Nanobody design against a Chryseobacterium LuxR-type domain

Our target is an HTH luxR-type domain-containing protein from Chryseobacterium.

Here is the target sequence: MEERDLLILKCLANGLQINEIALSLQKENGISVSISTIEKRLNVIRKQFGAKTLFQLGIILKKKIYFRLPS

And here is our starting binder, a nanobody numbered sequentially along its chain: EVQLVESGGGLVQPGGSLRLSCTASGMPFSPYAMGWYRQAPGNQRELAATITFWGDIEYADSVKGRFTISRDKNTVYLQMNSLKPEDTAVYYCHLHRLLSSGSTRNYWGQGTQVTVSS

Backbone model:
């Protein structure tokens, strides 16, 4: 997973649509990336975490990150 | 690999303030959360504050309104105001990251002593 992937995931979690993610990365981070590339990266990440949809991916990532160290 | 360097602890009077910082080196390209756990003598280590990569923040009930967590790039800060003797503990920087395999990993700093005493 690359730094760009993390920024894409952050935008998605903040409710941005794919085209809005591309605009935000350019404006906020100076990263030029196509909508097609964002979709491909999200599909790869989704499959890596066993999610059937991007919504399910969001739930999985939030649960895994939000869950802190057990005792 | 990932290493956490903490600073900012010390001795302060009740009602005083301290600012802890923790910088992560060897930063992962993965989702993570950073925060602070604390351990008083005779007690279990407990969460004080955490901030996720997503910007979600959680505080222990005992510190809400007095402590503020923030992040600037790879550095997380804990502003501790209105300190009480009950806040006396070793404060540990913590990083929780999600690996590409789906597993999680935890990293701890060495701890910094905070002592609130008159």
């Amino acid at each position: 997973m690359e730094e760009r992937d993390l920024l894409i995931l952050k935008c998605l979690a903040n409710g941005l649509q794919i085209n809005e993610i591309a605009l935000s990365l350019q404006k906020e981070n100076g990263i030029s990336v196509s909508i097609s590339t964002i979709e491909k990266r999200l599909n790869v990440i989704r499959k890596q975490f066993g999610a059937k949809t991007l919504f399910q991916l969001g739930i999985i990532l939030k649960k895994k990150i939000y869950f802190r160290l057990p005792s | 690999e990932v290493q956490l360097v903490e600073s900012g602890g010390g001795l302060v009077q009740p009602g005083g303030s301290l600012r802890l910082s923790c910088t992560a080196s060897g930063m992962p390209f993965s989702p993570y959360a950073m925060g602070w756990y604390r351990q008083a003598p005779g007690n279990q280590r407990e969460l004080a504050a955490t901030i996720t990569f997503w910007g979600d923040i959680e505080y222990a009930d005992s510190v809400k309104g007095r402590f503020t967590i923030s992040r600037d790039k790879n550095t997380v800060y804990l502003q501790m105001n209105s300190l009480k003797p009950e806040d006396t503990a070793v404060y540990y920087c913590h990083l929780h990251r999600l690996l590409s395999s789906g597993s999680t990993r935890n990293y701890w700093g060495q701890g910094t002593q905070v002592t609130v005493s008159s």

Every structure we look at is a computer model, and every effect on binding is predicted from those models rather than measured.

We begin with A33V, in the binder's CDR1, and predicted affinity goes up sharply. Ala33 only grazes the target's Ile65, whereas valine, with its extra methyl groups, settles against it, probably filling a hydrophobic gap. Elsewhere, the binder's Phe53 reaches target Leu9, and its His96 forms a hydrogen bond to the backbone of Ile65. The binder's Pro31 lets go of Ile65, and its Leu47 of target Arg68. We keep Val33.

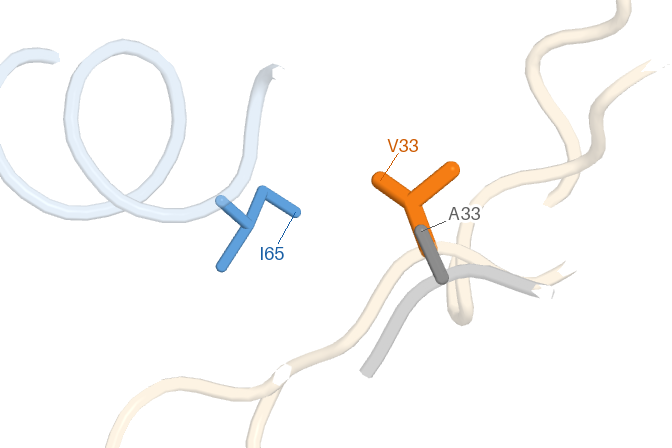
A33V beside target Ile65, with the old side chain in gray, the new one in orange and the target in blue. Throughout, dashed lines are the polar contacts of just the one model drawn; the description keeps to bonds found in a majority of the models.

Next is T52V, in CDR2, which in silico should raise affinity for the target. Thr52 makes no consistent contact in the best design so far, and valine just brushes target Ile65. The two side chains have nearly the same shape, so the benefit may come from replacing a hydroxyl with a methyl near a nonpolar surface. The binder's Trp54 also gains a backbone hydrogen bond to target Asn14. Val52 goes forward alongside Val33.

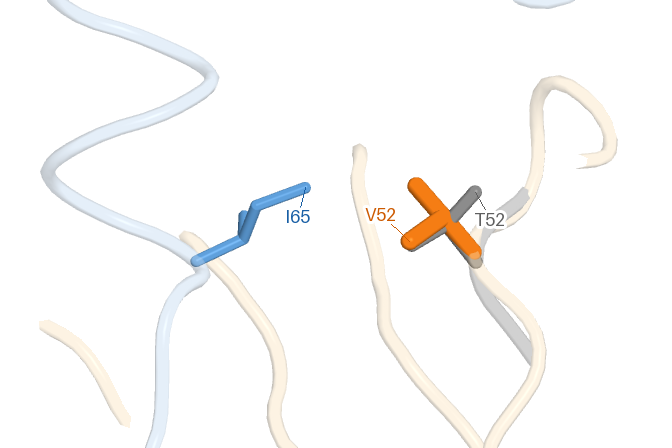
T52V, shown with target Ile65.

One position along, F53I probably leaves the binder holding the target much less tightly, according to the prediction. Phe53 lies against target Leu6 and Leu9, while isoleucine keeps only Leu6. Next door, Trp54 loses its hydrogen bond to Asn14 and its contact with target Lys62, and a salt bridge from binder Glu58 to target Arg68 does not compensate. Being hydrophobic seems insufficient here without the shape to reach Leu9. Phe53 stays.

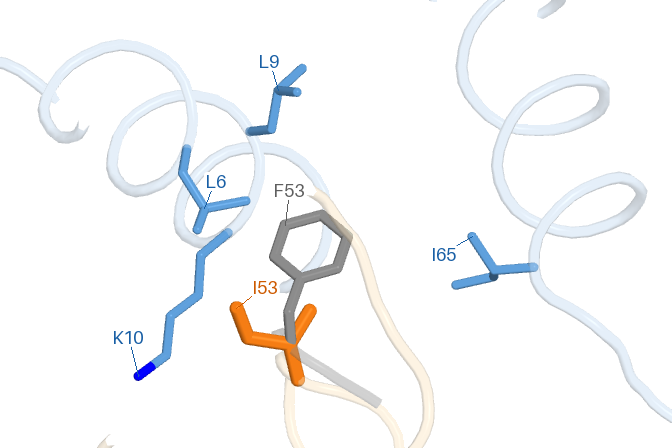
F53I among target Leu6, Leu9, Lys10 and Ile65.

With W54Q, also in CDR2, computed affinity falls steeply. Trp54 spreads across the target's Lys10, Ala13, Leu61, Lys62 and Ile65. With glutamine, the model finds no reliable way to place the binder, so we have no new contacts to compare. A broad indole ring can cover both nonpolar residues and the carbon stems of lysines, which a slim, polar side chain presumably cannot do. We retain tryptophan.

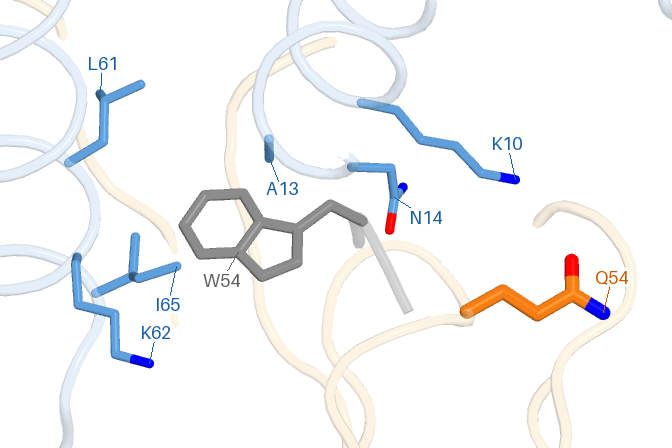
W54Q, laid onto the earlier design's pose, with target Lys10, Ala13, Asn14, Leu61, Lys62 and Ile65.

Moving to CDR3, S100G should lower affinity in silico. Serine and glycine alike only skim target Gln48 and Phe49, so the differences lie elsewhere. Val52 moves closer to Ile65, but the binder's framework residue Tyr37 loses target Phe67 and Leu69, and the Trp54 hydrogen bond disappears. Glycine may loosen the loop and unsettle the wider fit. We stay with Ser100.

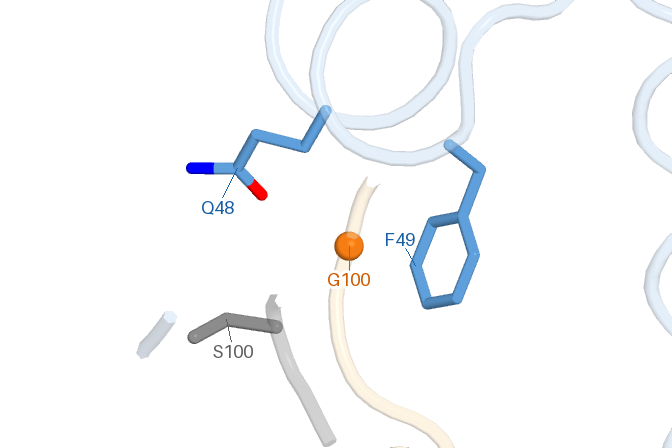
S100G near target Gln48 and Phe49.

Back in CDR1, S30A is predicted to leave the binder attached less tightly. Both side chains sit at the fringe of target Met1 and Leu6, and nothing else shifts, so the contacts do not explain this result. Ser30 remains.

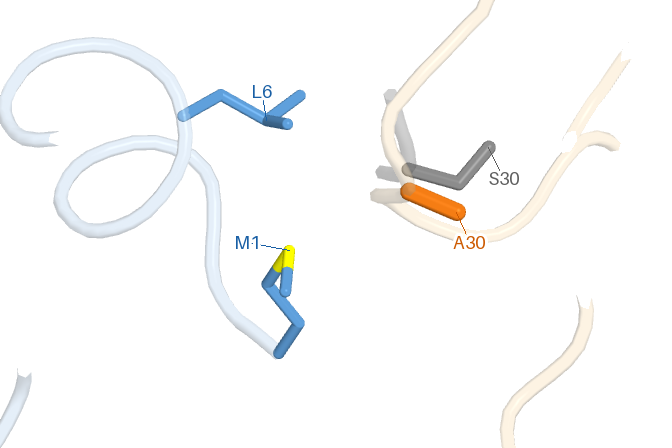
S30A near target Met1 and Leu6.

For L99Y, in CDR3, the affinity prediction is strongly down. Leu99 hardly meets target Phe49, while tyrosine presses against both Phe49 and Gln48. But the whole binder shifts. Its Pro31, Val33 and Val52 pick up contacts, while Tyr37 comes away from target Phe67 and Leu69, and binder His94 from Phe67. The larger ring apparently gains its local contact at the expense of the overall seating. We keep Leu99.

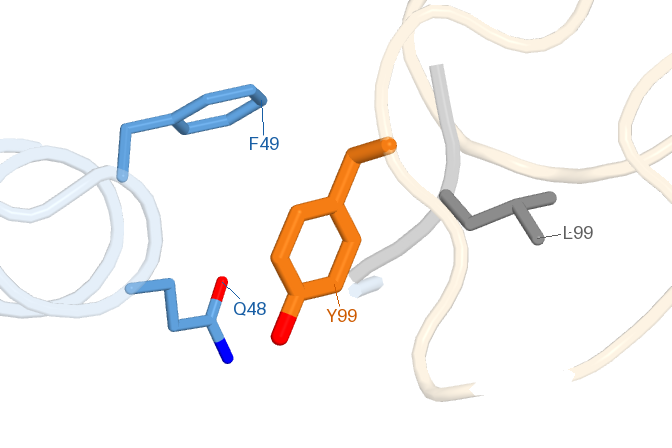
L99Y with target Gln48 and Phe49.

Further along CDR3, the modelling says N106V should lower affinity. Asparagine and valine both rest on target Phe67, and binder Pro31 even regains Ile65, so the contacts offer no clear reason. This position may prefer a polar side chain, or dislike branching close to the backbone. Asn106 stays.

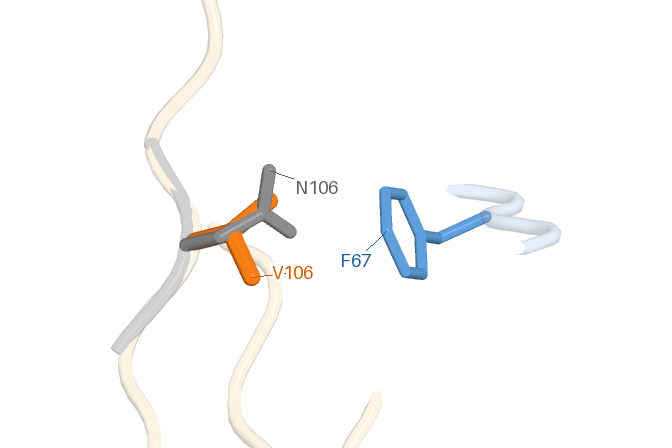
N106V beside target Phe67.

Now take P31Q, in CDR1, which is expected to make binding much weaker. Pro31 nestles against target Met1 and Leu6, and the glutamine variant has no trustworthy bound arrangement. Proline offers a compact nonpolar surface and restrains the backbone, and glutamine gives up both features. We hold on to proline.

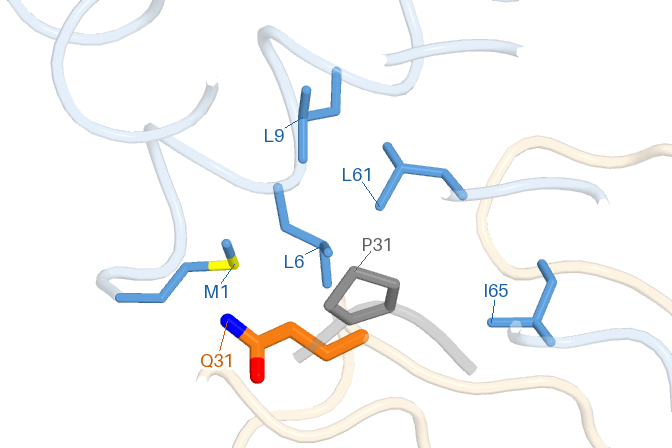
P31Q, laid onto the earlier design's pose, with target Met1, Leu6, Leu9, Leu61 and Ile65.

At the same position, P31G sends predicted affinity far down. Again the model cannot settle on a complex. Glycine has no side chain to offer Met1 and Leu6, and it makes the backbone flexible. Since it adds no bulk, crowding alone is unlikely to explain both results at this position. Pro31 remains.

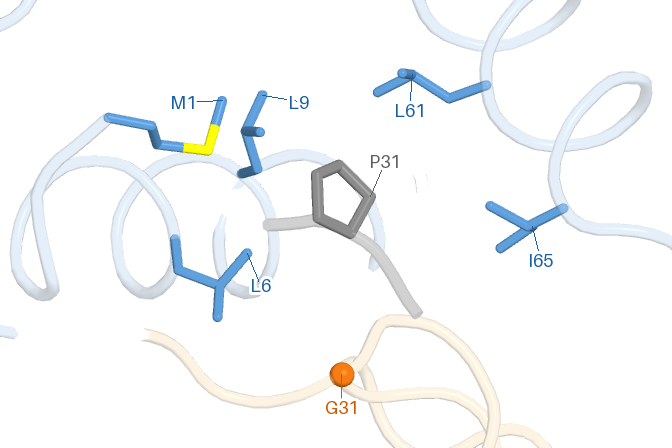
P31G, superimposed on the earlier design's pose, with target Met1, Leu6, Leu9, Leu61 and Ile65.

Its neighbor gives us Y32H, which in silico should raise affinity. Tyr32 lightly touches target Leu6 and Ile65, and the smaller histidine grazes only Ile65. Meanwhile, the binder's framework Arg71 no longer sits close to target Lys10. Separating those positive charges could account for the gain, though that link is indirect. His32 joins Val33 and Val52 in the best design so far.

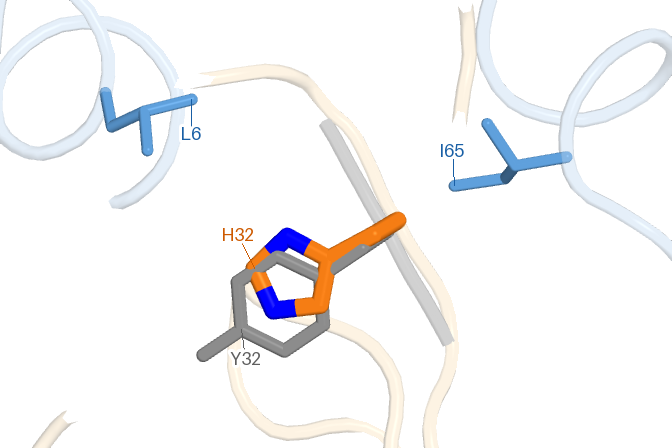
Y32H near target Leu6 and Ile65.

Returning to CDR2, F53Y likely leaves the binder far more loosely bound in the model. Phe53 now contacts target Leu6, Leu9 and Ile65. Tyrosine loses Leu9, just as isoleucine did, although binder His96 gains a hydrogen bond to the backbone of target Lys64. The added hydroxyl is probably awkward among these nonpolar side chains, which suggests a site closely matched to phenylalanine. We keep it.

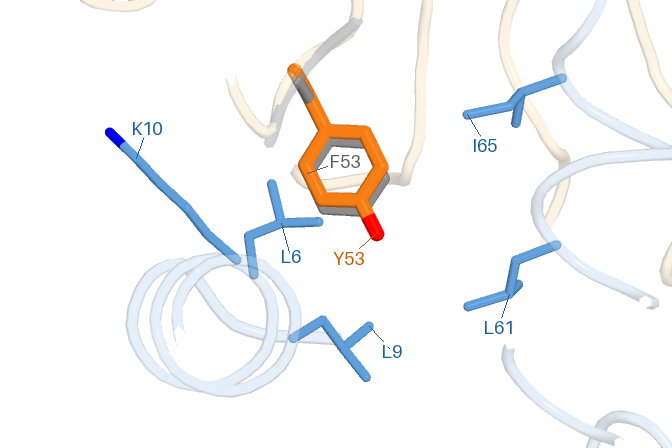
F53Y among target Leu6, Leu9, Lys10, Leu61 and Ile65.

With N106D, in CDR3, computed affinity is essentially flat. Aspartate rests on target Phe67 as asparagine does, and His96 trades its hydrogen bond from the backbone of Ile65 to that of Lys64. Unlike valine, aspartate preserves asparagine's shape and polarity, which may be why it is tolerated. With no clear gain, we retain Asn106.

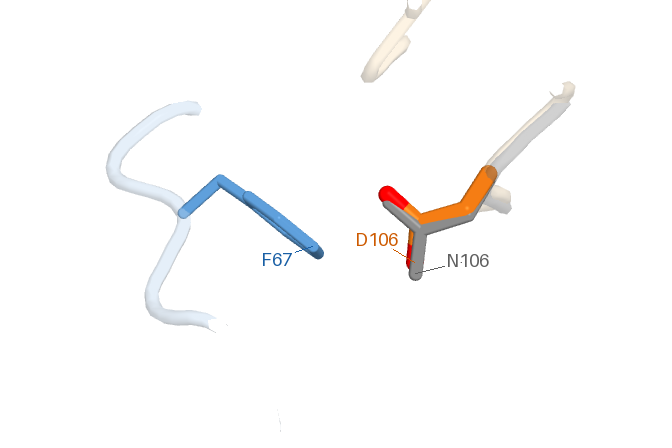
N106D beside target Phe67.

In silico, R97I, also in CDR3, should not appreciably alter affinity. Neither arginine nor isoleucine makes lasting contact with the target, which plausibly explains why such different chemistry matters so little. Binder Pro31 picks up target Leu61, without evident benefit. Arg97 stays.

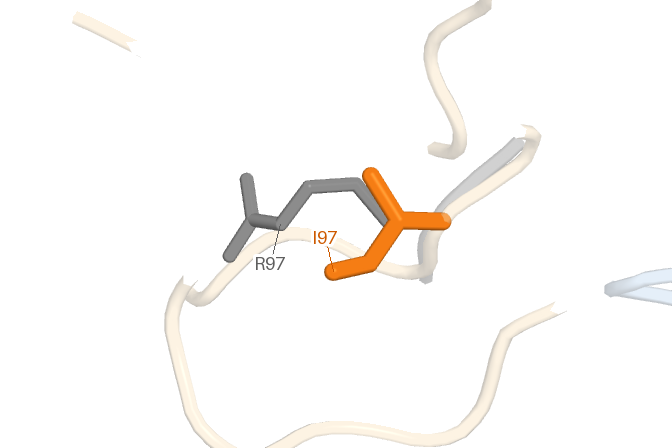
R97I, with no target residue close enough to be drawn.

In CDR1, P31D is predicted to leave the binder gripping the target much less tightly. As with glutamine and glycine, no dependable complex emerges. Aspartate would bring a charge to the nonpolar Met1 and Leu6, but the common thread is the loss of proline, whose rigidity and packing probably both count. We keep Pro31.

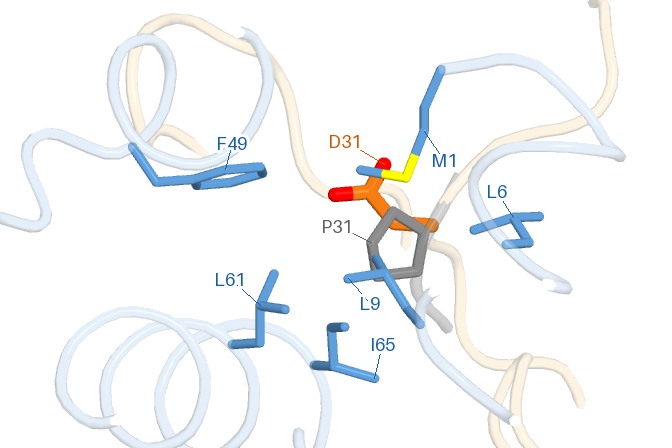
P31D, laid onto the earlier design's pose, with target Met1, Leu6, Leu9, Phe49, Leu61 and Ile65.

For H96L, in CDR3, predicted affinity goes down. His96 lies against target Ile65 and Phe67 and hydrogen bonds to the Ile65 backbone. Leucine's side chain cannot make that bond, and it contacts Ile65, Arg68 and Leu69 instead. Binder Tyr37 exchanges Phe67 and Leu69 for packing and a hydrogen bond at target Pro70, Val33 gains Leu69, and Pro31 loses Leu6. Histidine seems to hold this target loop in a more favorable register, and we retain it.

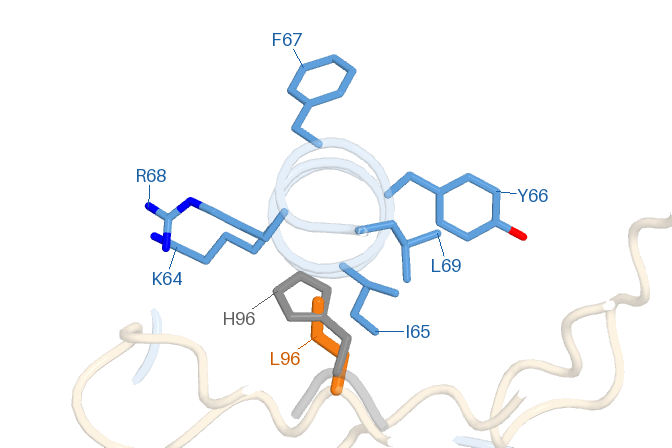
H96L with target Lys64, Ile65, Tyr66, Phe67, Arg68 and Leu69.

That leaves Y32H/A33V/T52V as our best design overall, with a confidently modelled interface and a predicted affinity far above the starting point.

Here is its sequence: EVQLVESGGGLVQPGGSLRLSCTASGMPFSPHVMGWYRQAPGNQRELAATIVFWGDIEYADSVKGRFTISRDKNTVYLQMNSLKPEDTAVYYCHLHRLLSSGSTRNYWGQGTQVTVSS

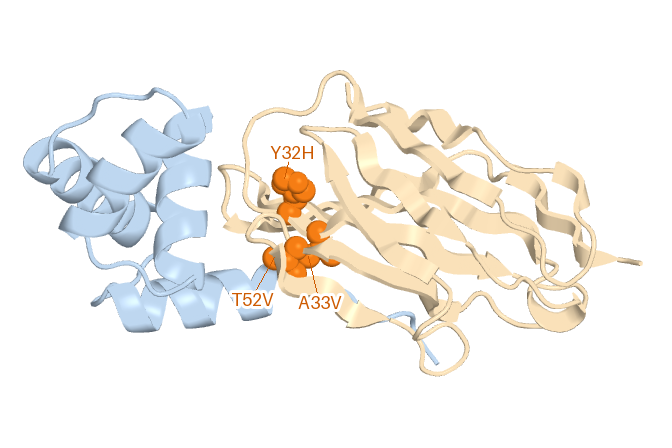
The whole final complex, with the target in pale blue, the binder in pale orange and the side chains that differ from the start as orange spheres.

So what does this target want? The predictions favor a close nonpolar fit around its Leu6, Leu9 and Ile65. On the binder, that means rigid Pro31 against Met1 and Leu6, Phe53 reaching Leu9, and broad Trp54 spanning Lys10, Ala13, Lys62 and Ile65. Small hydrophobic valines at 33 and 52 suit the space near Ile65, and histidine is preferred to tyrosine at 32.

Around target Phe67 and Leu69, the models favor His96 with its hydrogen bond to the nearby Ile65 backbone, and asparagine or aspartate at 106. The binder's Tyr37, His94 and Trp108 also line this patch, while its Phe29 meets target Glu2 and Glu3 and its Leu98 meets Phe49 and Lys64, although we have not varied those positions.

The predictions argue most strongly against replacing Pro31, Phe53 or Trp54, and against a bulky tyrosine at 99. They also prefer keeping the serines at 30 and 100, while position 97 looks permissive. Above all, they discourage adding contacts that displace existing ones, since every variant that pulls Tyr37 off Phe67 and Leu69 is expected to bind more weakly.